Engineer: What surface does this nanobody cover?

Analyst: A mostly helical patch of prefoldin subunit beta from a Candidatus Pacearchaeota archaeon, where hydrophobic side chains lie beside glutamines and a glutamate. All structures here are computed, and each change in binding reflects a model's assessment of the interface, not a measurement.

Engineer: Numbering runs sequentially along each chain, without an antibody scheme.

The target: MDAASRQKIQDLQVLEQNLQNLLIQRQNLQADLNETTNALEEVNKTSDTIYKMVGSIMIVVDKKITLDELEEKKKLIELHSNSIAKQESLIESRAKELQQELKELLENKSTSSSK

The starting binder, our first parent sequence: QVQLQESGGGLVQAGGSLRLSCAASERTFRNYYMGWFRQGPGKEREFAAAILPSLEYTYYADSVKGRFTISRDNDKNTVYLQMNSLKPDDTAVYYCAAREPNSRGPLDDLGSYSYWGQGTQVTVSS

The predicted pose of the binder on its target:
Amino acid sequence: MDAASRQKIQDLQVLEQNLQNLLIQRQNLQADLNETTNALEEVNKTSDTIYKMVGSIMIVVDKKITLDELEEKKKLIELHSNSIAKQESLIESRAKELQQELKELLENKSTSSSK
Amino acid sequence: QVQLQESGGGLVQAGGSLRLSCAASERTFRNYYMGWFRQGPGKEREFAAAILPSLEYTYYADSVKGRFTISRDNDKNTVYLQMNSLKPDDTAVYYCAAREPNSRGPLDDLGSYSYWGQGTQVTVSS
């Protein structure tokens, strides 16, 4: 095994580590998204049942603020998930390129490129 | 702790084929680098093949390249070594090995792998 091929295999291991870290983050984001989506559904269910009247005015308690916060949290989770997916795609593309380079190096064992 | 158990070894004539299996005890096995090493009579243990967990890139020792194929089935927590065109020089005890996702080291170095099976004997007769 020549040094160029060994270095490219090490580079693949770095990409593998980065991909593993992103897959963990994606898993955590999916759990957060599910939790936030369920909370949105439950809070929306209570919208038709509770109004508090104080004197001659109607007060909508905390539900609207809670919905706004959950919607913003959901939006942030989705943005982060899109960023993770983009990073995963970039890693996979670089891995394919490295694998092709390794294939060419291993087929040309007897000579090395001058470039 | 990961426990590894090899199977599928045996006696085969030169030119024949065998498929080795390595079962792992942990569901998180899918994130581990897996490899096969072998130790022939009177020889040191040497690298045969490795496979990456997610990218599934496969890497082989020159002595087995083109004849051996490593693969994995993460749903079954199992890694395989398909050995074709066997030669008497392939006679060895074959060991399955695992490396944790974040460990360092070359794919072909014994020191890179933390978990080992007990081995399965492959004997190739002329």

What happens with serine 54 to threonine and leucine 107 to tyrosine?

Analyst: In the binder's CDR2, Ser54 hydrogen-bonds to target Glu16 through side chain and backbone and touches Leu19. In CDR3, Leu107 rests on target Ile9 and Gln13. Predicted binding is much weaker. No reliable pose emerges, so crowding by either larger side chain is only a guess.

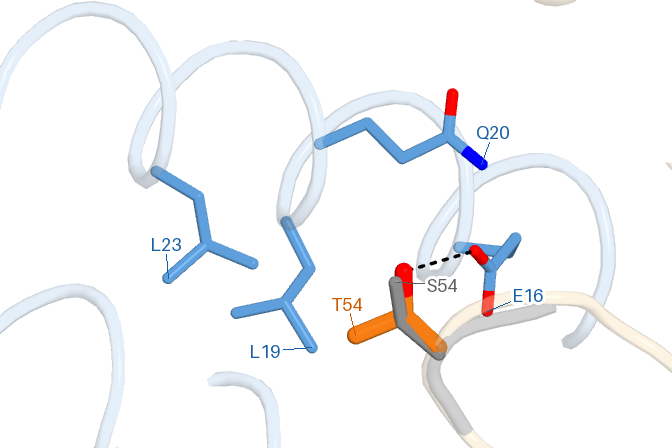
Serine 54 to threonine, old side chain gray and new orange, with target Glu16, Leu19, Gln20 and Leu23 in blue. Here and below, any dashes link polar atoms that lie close in one sampled model; some don't hold up in repeat predictions, and the text doesn't count them.

Engineer: And leucine 52 to histidine with leucine 55 to isoleucine?

Analyst: Leu52 touches target Leu12, while Leu55 nestles among target Leu15, Glu16, Leu19 and Ala95. Predicted affinity is far lower, with no trustworthy placement. Histidine's polarity or isoleucine's different branching may suit these leucine-rich surroundings poorly.

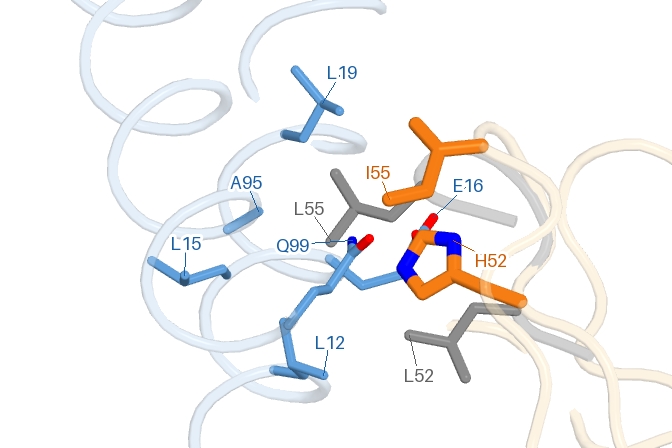
Leucine 52 to histidine and leucine 55 to isoleucine, overlaid on the parent pose near target Leu12, Leu15 and Leu19.

Engineer: What about leucine 52 to phenylalanine and proline 53 to tyrosine?

Analyst: The old residues meet target Leu12 and Glu16, respectively. The pair is computed to be highly unfavorable. The pose is uncertain; two aromatic rings may be too bulky, or the loop may need proline's rigidity.

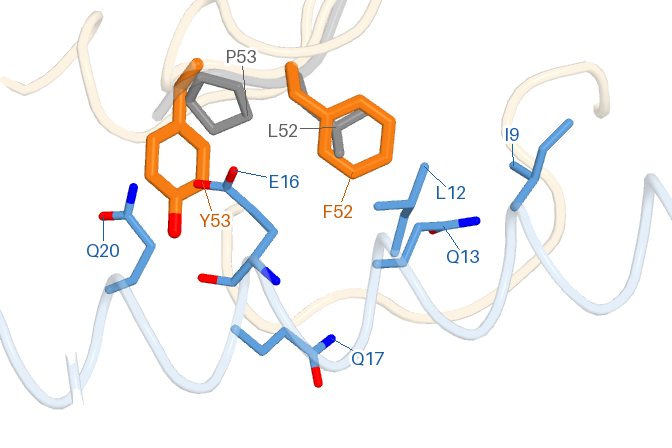
Leucine 52 to phenylalanine and proline 53 to tyrosine, overlaid on the parent pose near target Leu12 and Glu16.

Engineer: Tyrosine 59 to arginine, with leucine 107 to isoleucine?

Analyst: Tyr59 covers target Met1 and Ile9, and Leu107 also meets Ile9. The predicted effect is strongly negative, leaving no dependable pose. Added charge or altered branching could spoil the packing around Ile9.

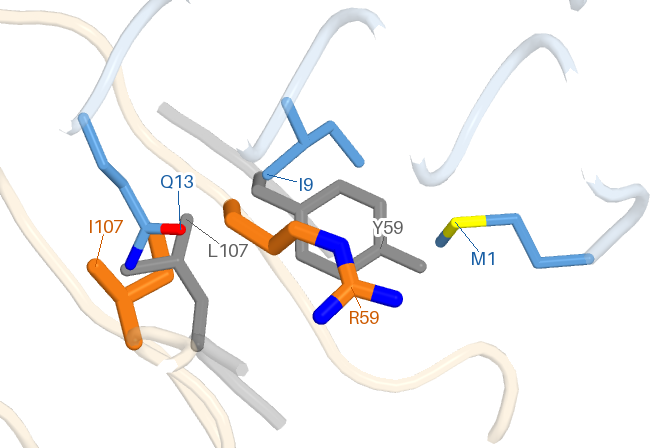
Tyrosine 59 to arginine and leucine 107 to isoleucine, with target Met1, Ile9 and Gln13.

Engineer: How about serine 54 to leucine and arginine 99 to lysine?

Analyst: Both old side chains make hydrogen bonds, Ser54 to target Glu16 and Arg99 to target Gln13. Predicted affinity is higher, and this variant becomes the parent sequence. Leu54 keeps the backbone bond and lies against target Glu16, Leu19 and Gln20, while Lys99 only grazes Gln13. Broader packing plausibly outweighs the lost bonds, though neither substitution is tested alone.

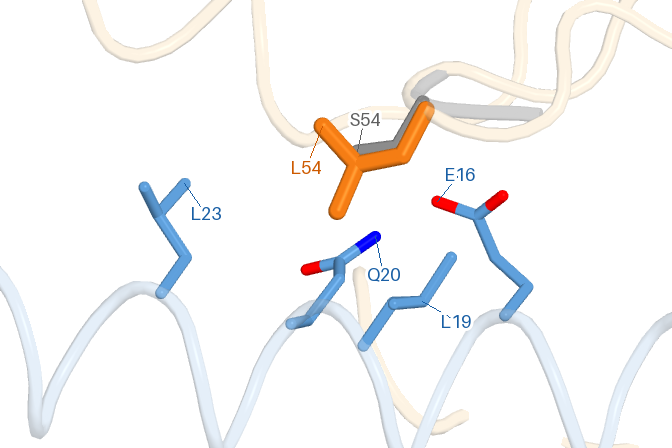
Serine 54 to leucine, with target Glu16, Leu19 and Gln20.

Engineer: Leucine 55 to proline and arginine 104 to leucine?

Analyst: Besides packing, Leu55 bonds to target Glu16 through its backbone; Arg104 hardly reaches target Gln13. This is expected to reduce affinity sharply. No clear pose results, but proline lacks an amide hydrogen and could break that bond.

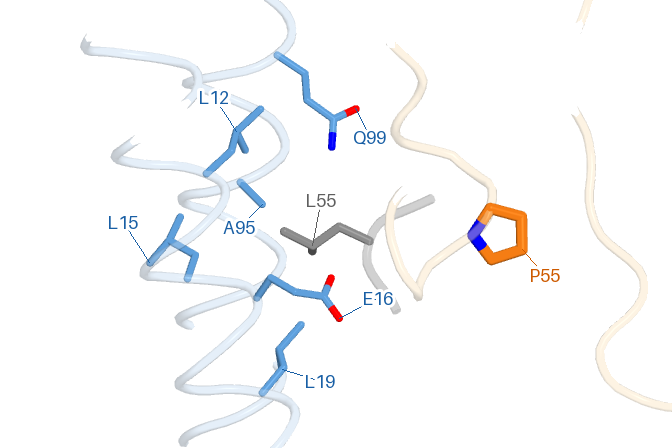
Leucine 55 to proline, overlaid on the parent pose near target Leu15, Glu16 and Leu19.

Engineer: And leucine 54 to phenylalanine with leucine 55 to glycine?

Analyst: Both leucines contact target Glu16 and Leu19. Predicted binding is far weaker, without a credible pose. Glycine removes a hydrophobic side chain and may loosen the loop; phenylalanine's share is unknown.

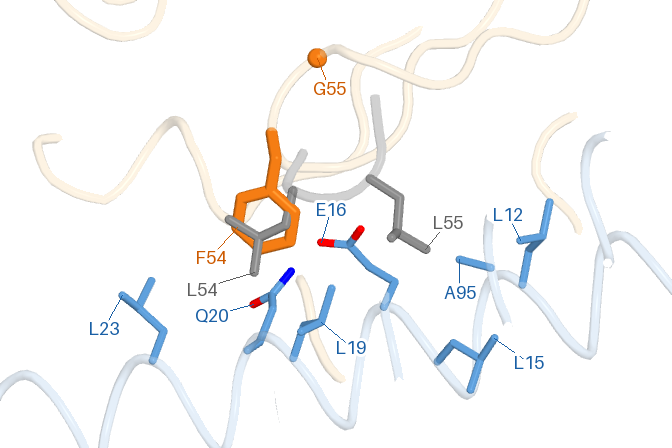
Leucine 54 to phenylalanine and leucine 55 to glycine, overlaid on the parent pose near target Glu16 and Leu19.

Engineer: What about tyrosine 57 to tryptophan and proline 101 to asparagine?

Analyst: Tyr57 sits against target Leu12, Gln99 and Leu102, and Pro101 skims target Gln20. The predicted effect is positive, so both substitutions join the parent sequence. Trp57 additionally reaches target Ile9 and Leu106, while Asn101 hydrogen-bonds to Glu16 and leans on Gln20. Either gain may offset losing binder Asn31's backbone bond to Gln20 and Leu55's contact with target Leu15.

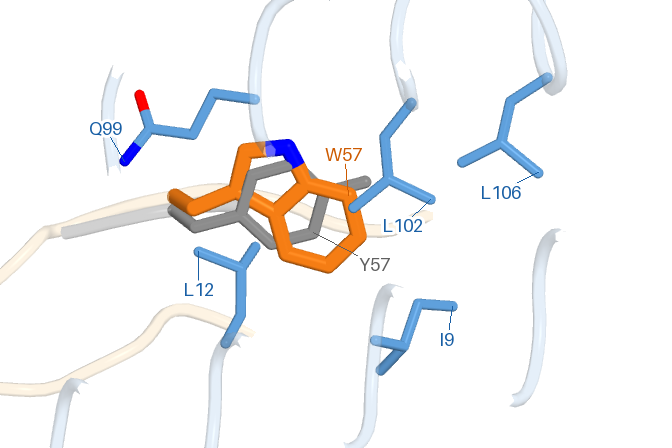
Tyrosine 57 to tryptophan, with target Ile9, Leu12, Gln99, Leu102 and Leu106.

Engineer: Leucine 52 to glutamate, with serine 103 to aspartate?

Analyst: Leu52 now touches target Leu12 and Glu16. Ser103 meets target Val14, and its backbone bonds to Gln17. Predicted affinity is much lower. The placement is unreliable, but a carboxylate at 52 would probably be repelled by Glu16 and poorly accommodated by Leu12.

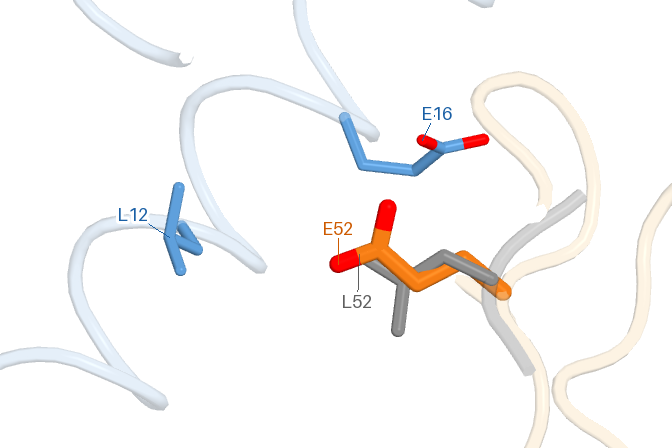
Leucine 52 to glutamate, with target Leu12 and Glu16.

Engineer: Tryptophan 57 to phenylalanine and serine 103 to asparagine?

Analyst: Trp57 spans the patch around target Leu12, and Ser103 holds target Val14 and Gln17. The variant is computed to be unfavorable. Phe57 loses target Ile9 and Leu106, and Asn103 merely brushes Gln13. Binder Tyr33 and Lys99 gain hydrogen bonds to Gln13, apparently too little compensation.

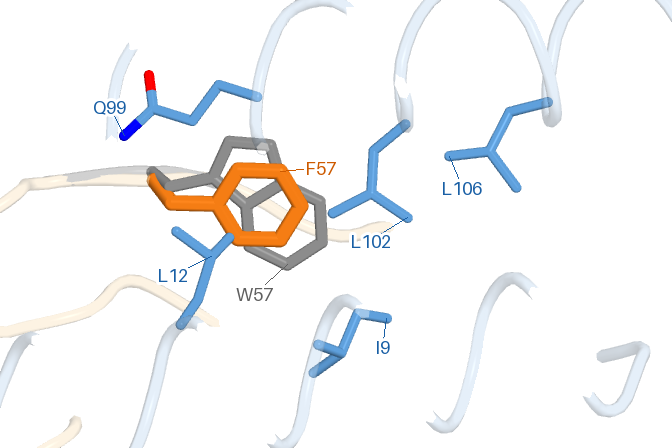
Tryptophan 57 to phenylalanine, with target Ile9, Leu12 and Leu106.

Engineer: How about leucine 54 to arginine and asparagine 101 to proline?

Analyst: Leu54 covers target Glu16, Leu19 and Gln20, and Asn101 bonds to Glu16. Predicted binding is weaker. Arg54 keeps the backbone bond but gives up Leu19 and Gln20, forming no salt bridge with Glu16. Pro101 loses asparagine's bond. Either loss could be responsible, even though the contacts that binder Asn31 and Leu55 lost earlier return.

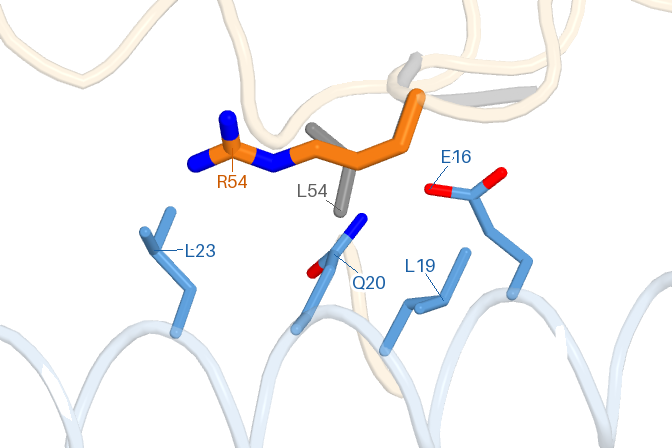
Leucine 54 to arginine, with target Glu16, Leu19 and Gln20.

Engineer: Tyrosine 33 to histidine and tyrosine 59 to methionine?

Analyst: Tyr33, in CDR1, lies on target Gln13 and Glu16; Tyr59 meets target Met1, Ile9 and Leu106. Predicted affinity is essentially unchanged, and the parent sequence stays. His33 makes only faint contact, while Met59 retains Met1 and Ile9. Binder Asn101 gains packing against Glu16 as Leu107 loses Ile9. Neither tyrosine seems essential.

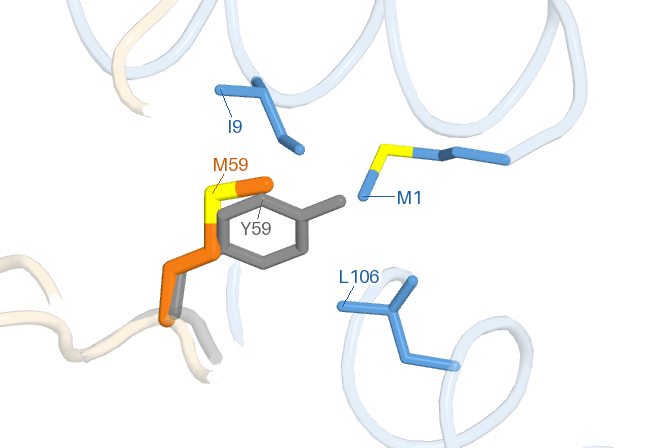
Tyrosine 59 to methionine, with target Met1, Ile9 and Leu106.

Engineer: And asparagine 31 to methionine with leucine 107 to tyrosine?

Analyst: Asn31 hydrogen-bonds to target Gln20, and Leu107 contacts target Ile9 and Gln13. The predicted effect is very negative. Met31 reaches target Leu23, but the binder shifts: Tyr107 loses target Gln13, Trp57 loses Ile9, and Tyr59 loses Met1 and Leu106. Tyrosine's bulk may displace the binder, consistent with the earlier Tyr107 variant, although neither isolates it.

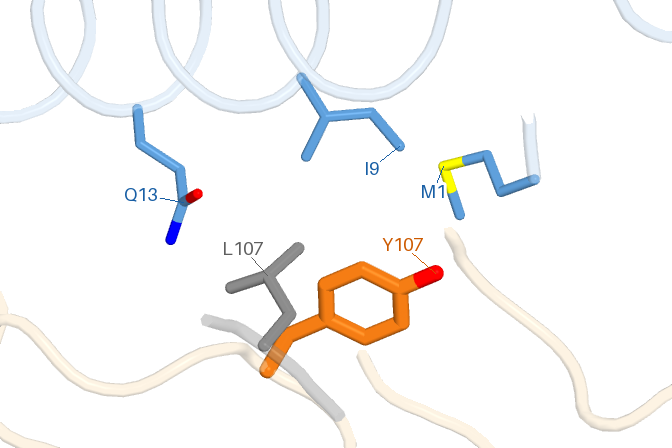
Leucine 107 to tyrosine, with target Met1, Ile9 and Gln13.

Engineer: Proline 53 to threonine and leucine 54 to valine?

Analyst: Both old residues touch target Glu16, with Leu54 extending to Leu19 and Gln20. The pair is expected to reduce affinity greatly. No convincing pose appears; adjacent beta-branched residues might distort the loop.

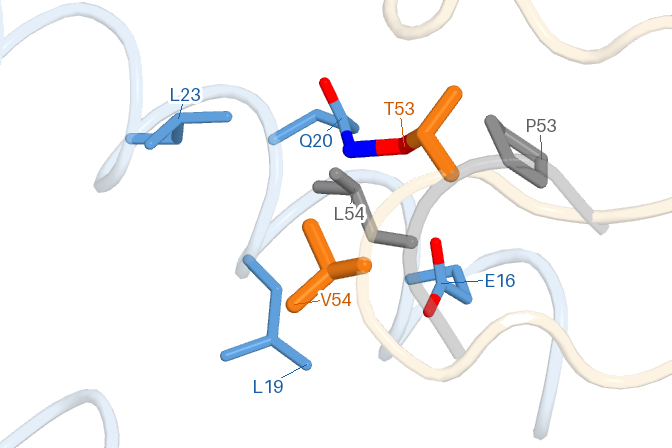
Proline 53 to threonine and leucine 54 to valine, with target Glu16, Leu19 and Gln20.

Engineer: What about asparagine 31 to tyrosine and leucine 52 to aspartate?

Analyst: Asn31 engages target Gln20, and Leu52 target Leu12 and Glu16. Predicted binding is much weaker, and the pose is unresolved. Charge repulsion may contribute, but histidine and phenylalanine variants at 52 also fare badly, suggesting that leucine's shape matters.

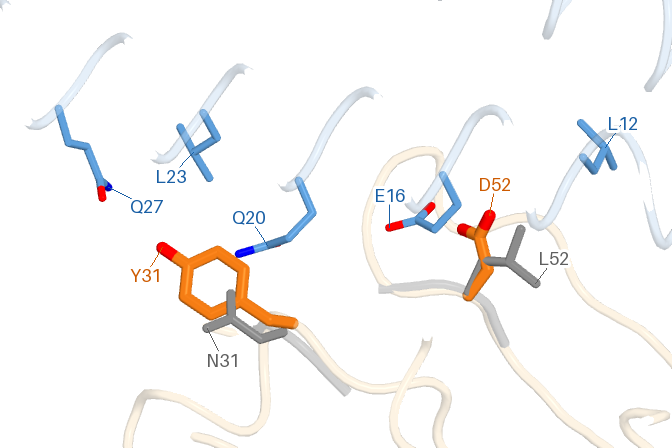
Asparagine 31 to tyrosine and leucine 52 to aspartate, overlaid on the parent pose near target Leu12, Glu16 and Gln20.

Engineer: Which design comes out best overall?

Analyst: The one combining serine 54 to leucine, tyrosine 57 to tryptophan, arginine 99 to lysine and proline 101 to asparagine. Its predicted affinity is far higher than the starting binder's, with moderate confidence in the modelled interface.

Its sequence: QVQLQESGGGLVQAGGSLRLSCAASERTFRNYYMGWFRQGPGKEREFAAAILPLLEWTYYADSVKGRFTISRDNDKNTVYLQMNSLKPDDTAVYYCAAKENNSRGPLDDLGSYSYWGQGTQVTVSS

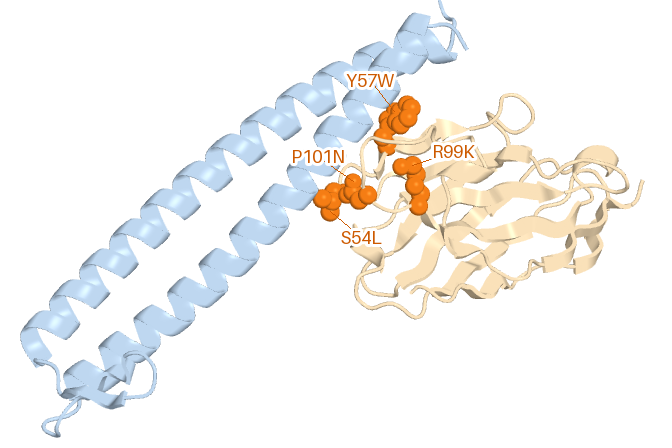
The final complex, target pale blue and binder pale orange, with side chains that differ from the start as orange spheres.

Engineer: So what does this target want from a binder?

Analyst: The predictions favor a hydrophobic CDR2: leucines at 52, 54 and 55 around Pro53, covering target Leu12 and Leu19 while the backbone bonds to Glu16, and tryptophan at 57 reaching target Ile9 and Leu106. In CDR3, they favor small polar residues, Asn101 and Ser103, facing target Glu16 and Gln17, with Leu107 against Ile9 and Gln13. Binder positions 33 and 59 appear more tolerant.

Because substitutions come in pairs, these preferences are inferences. The predictions argue against acidic or aromatic residues at 52, replacing Pro53 or Leu55, shrinking Trp57, and placing tyrosine at 107.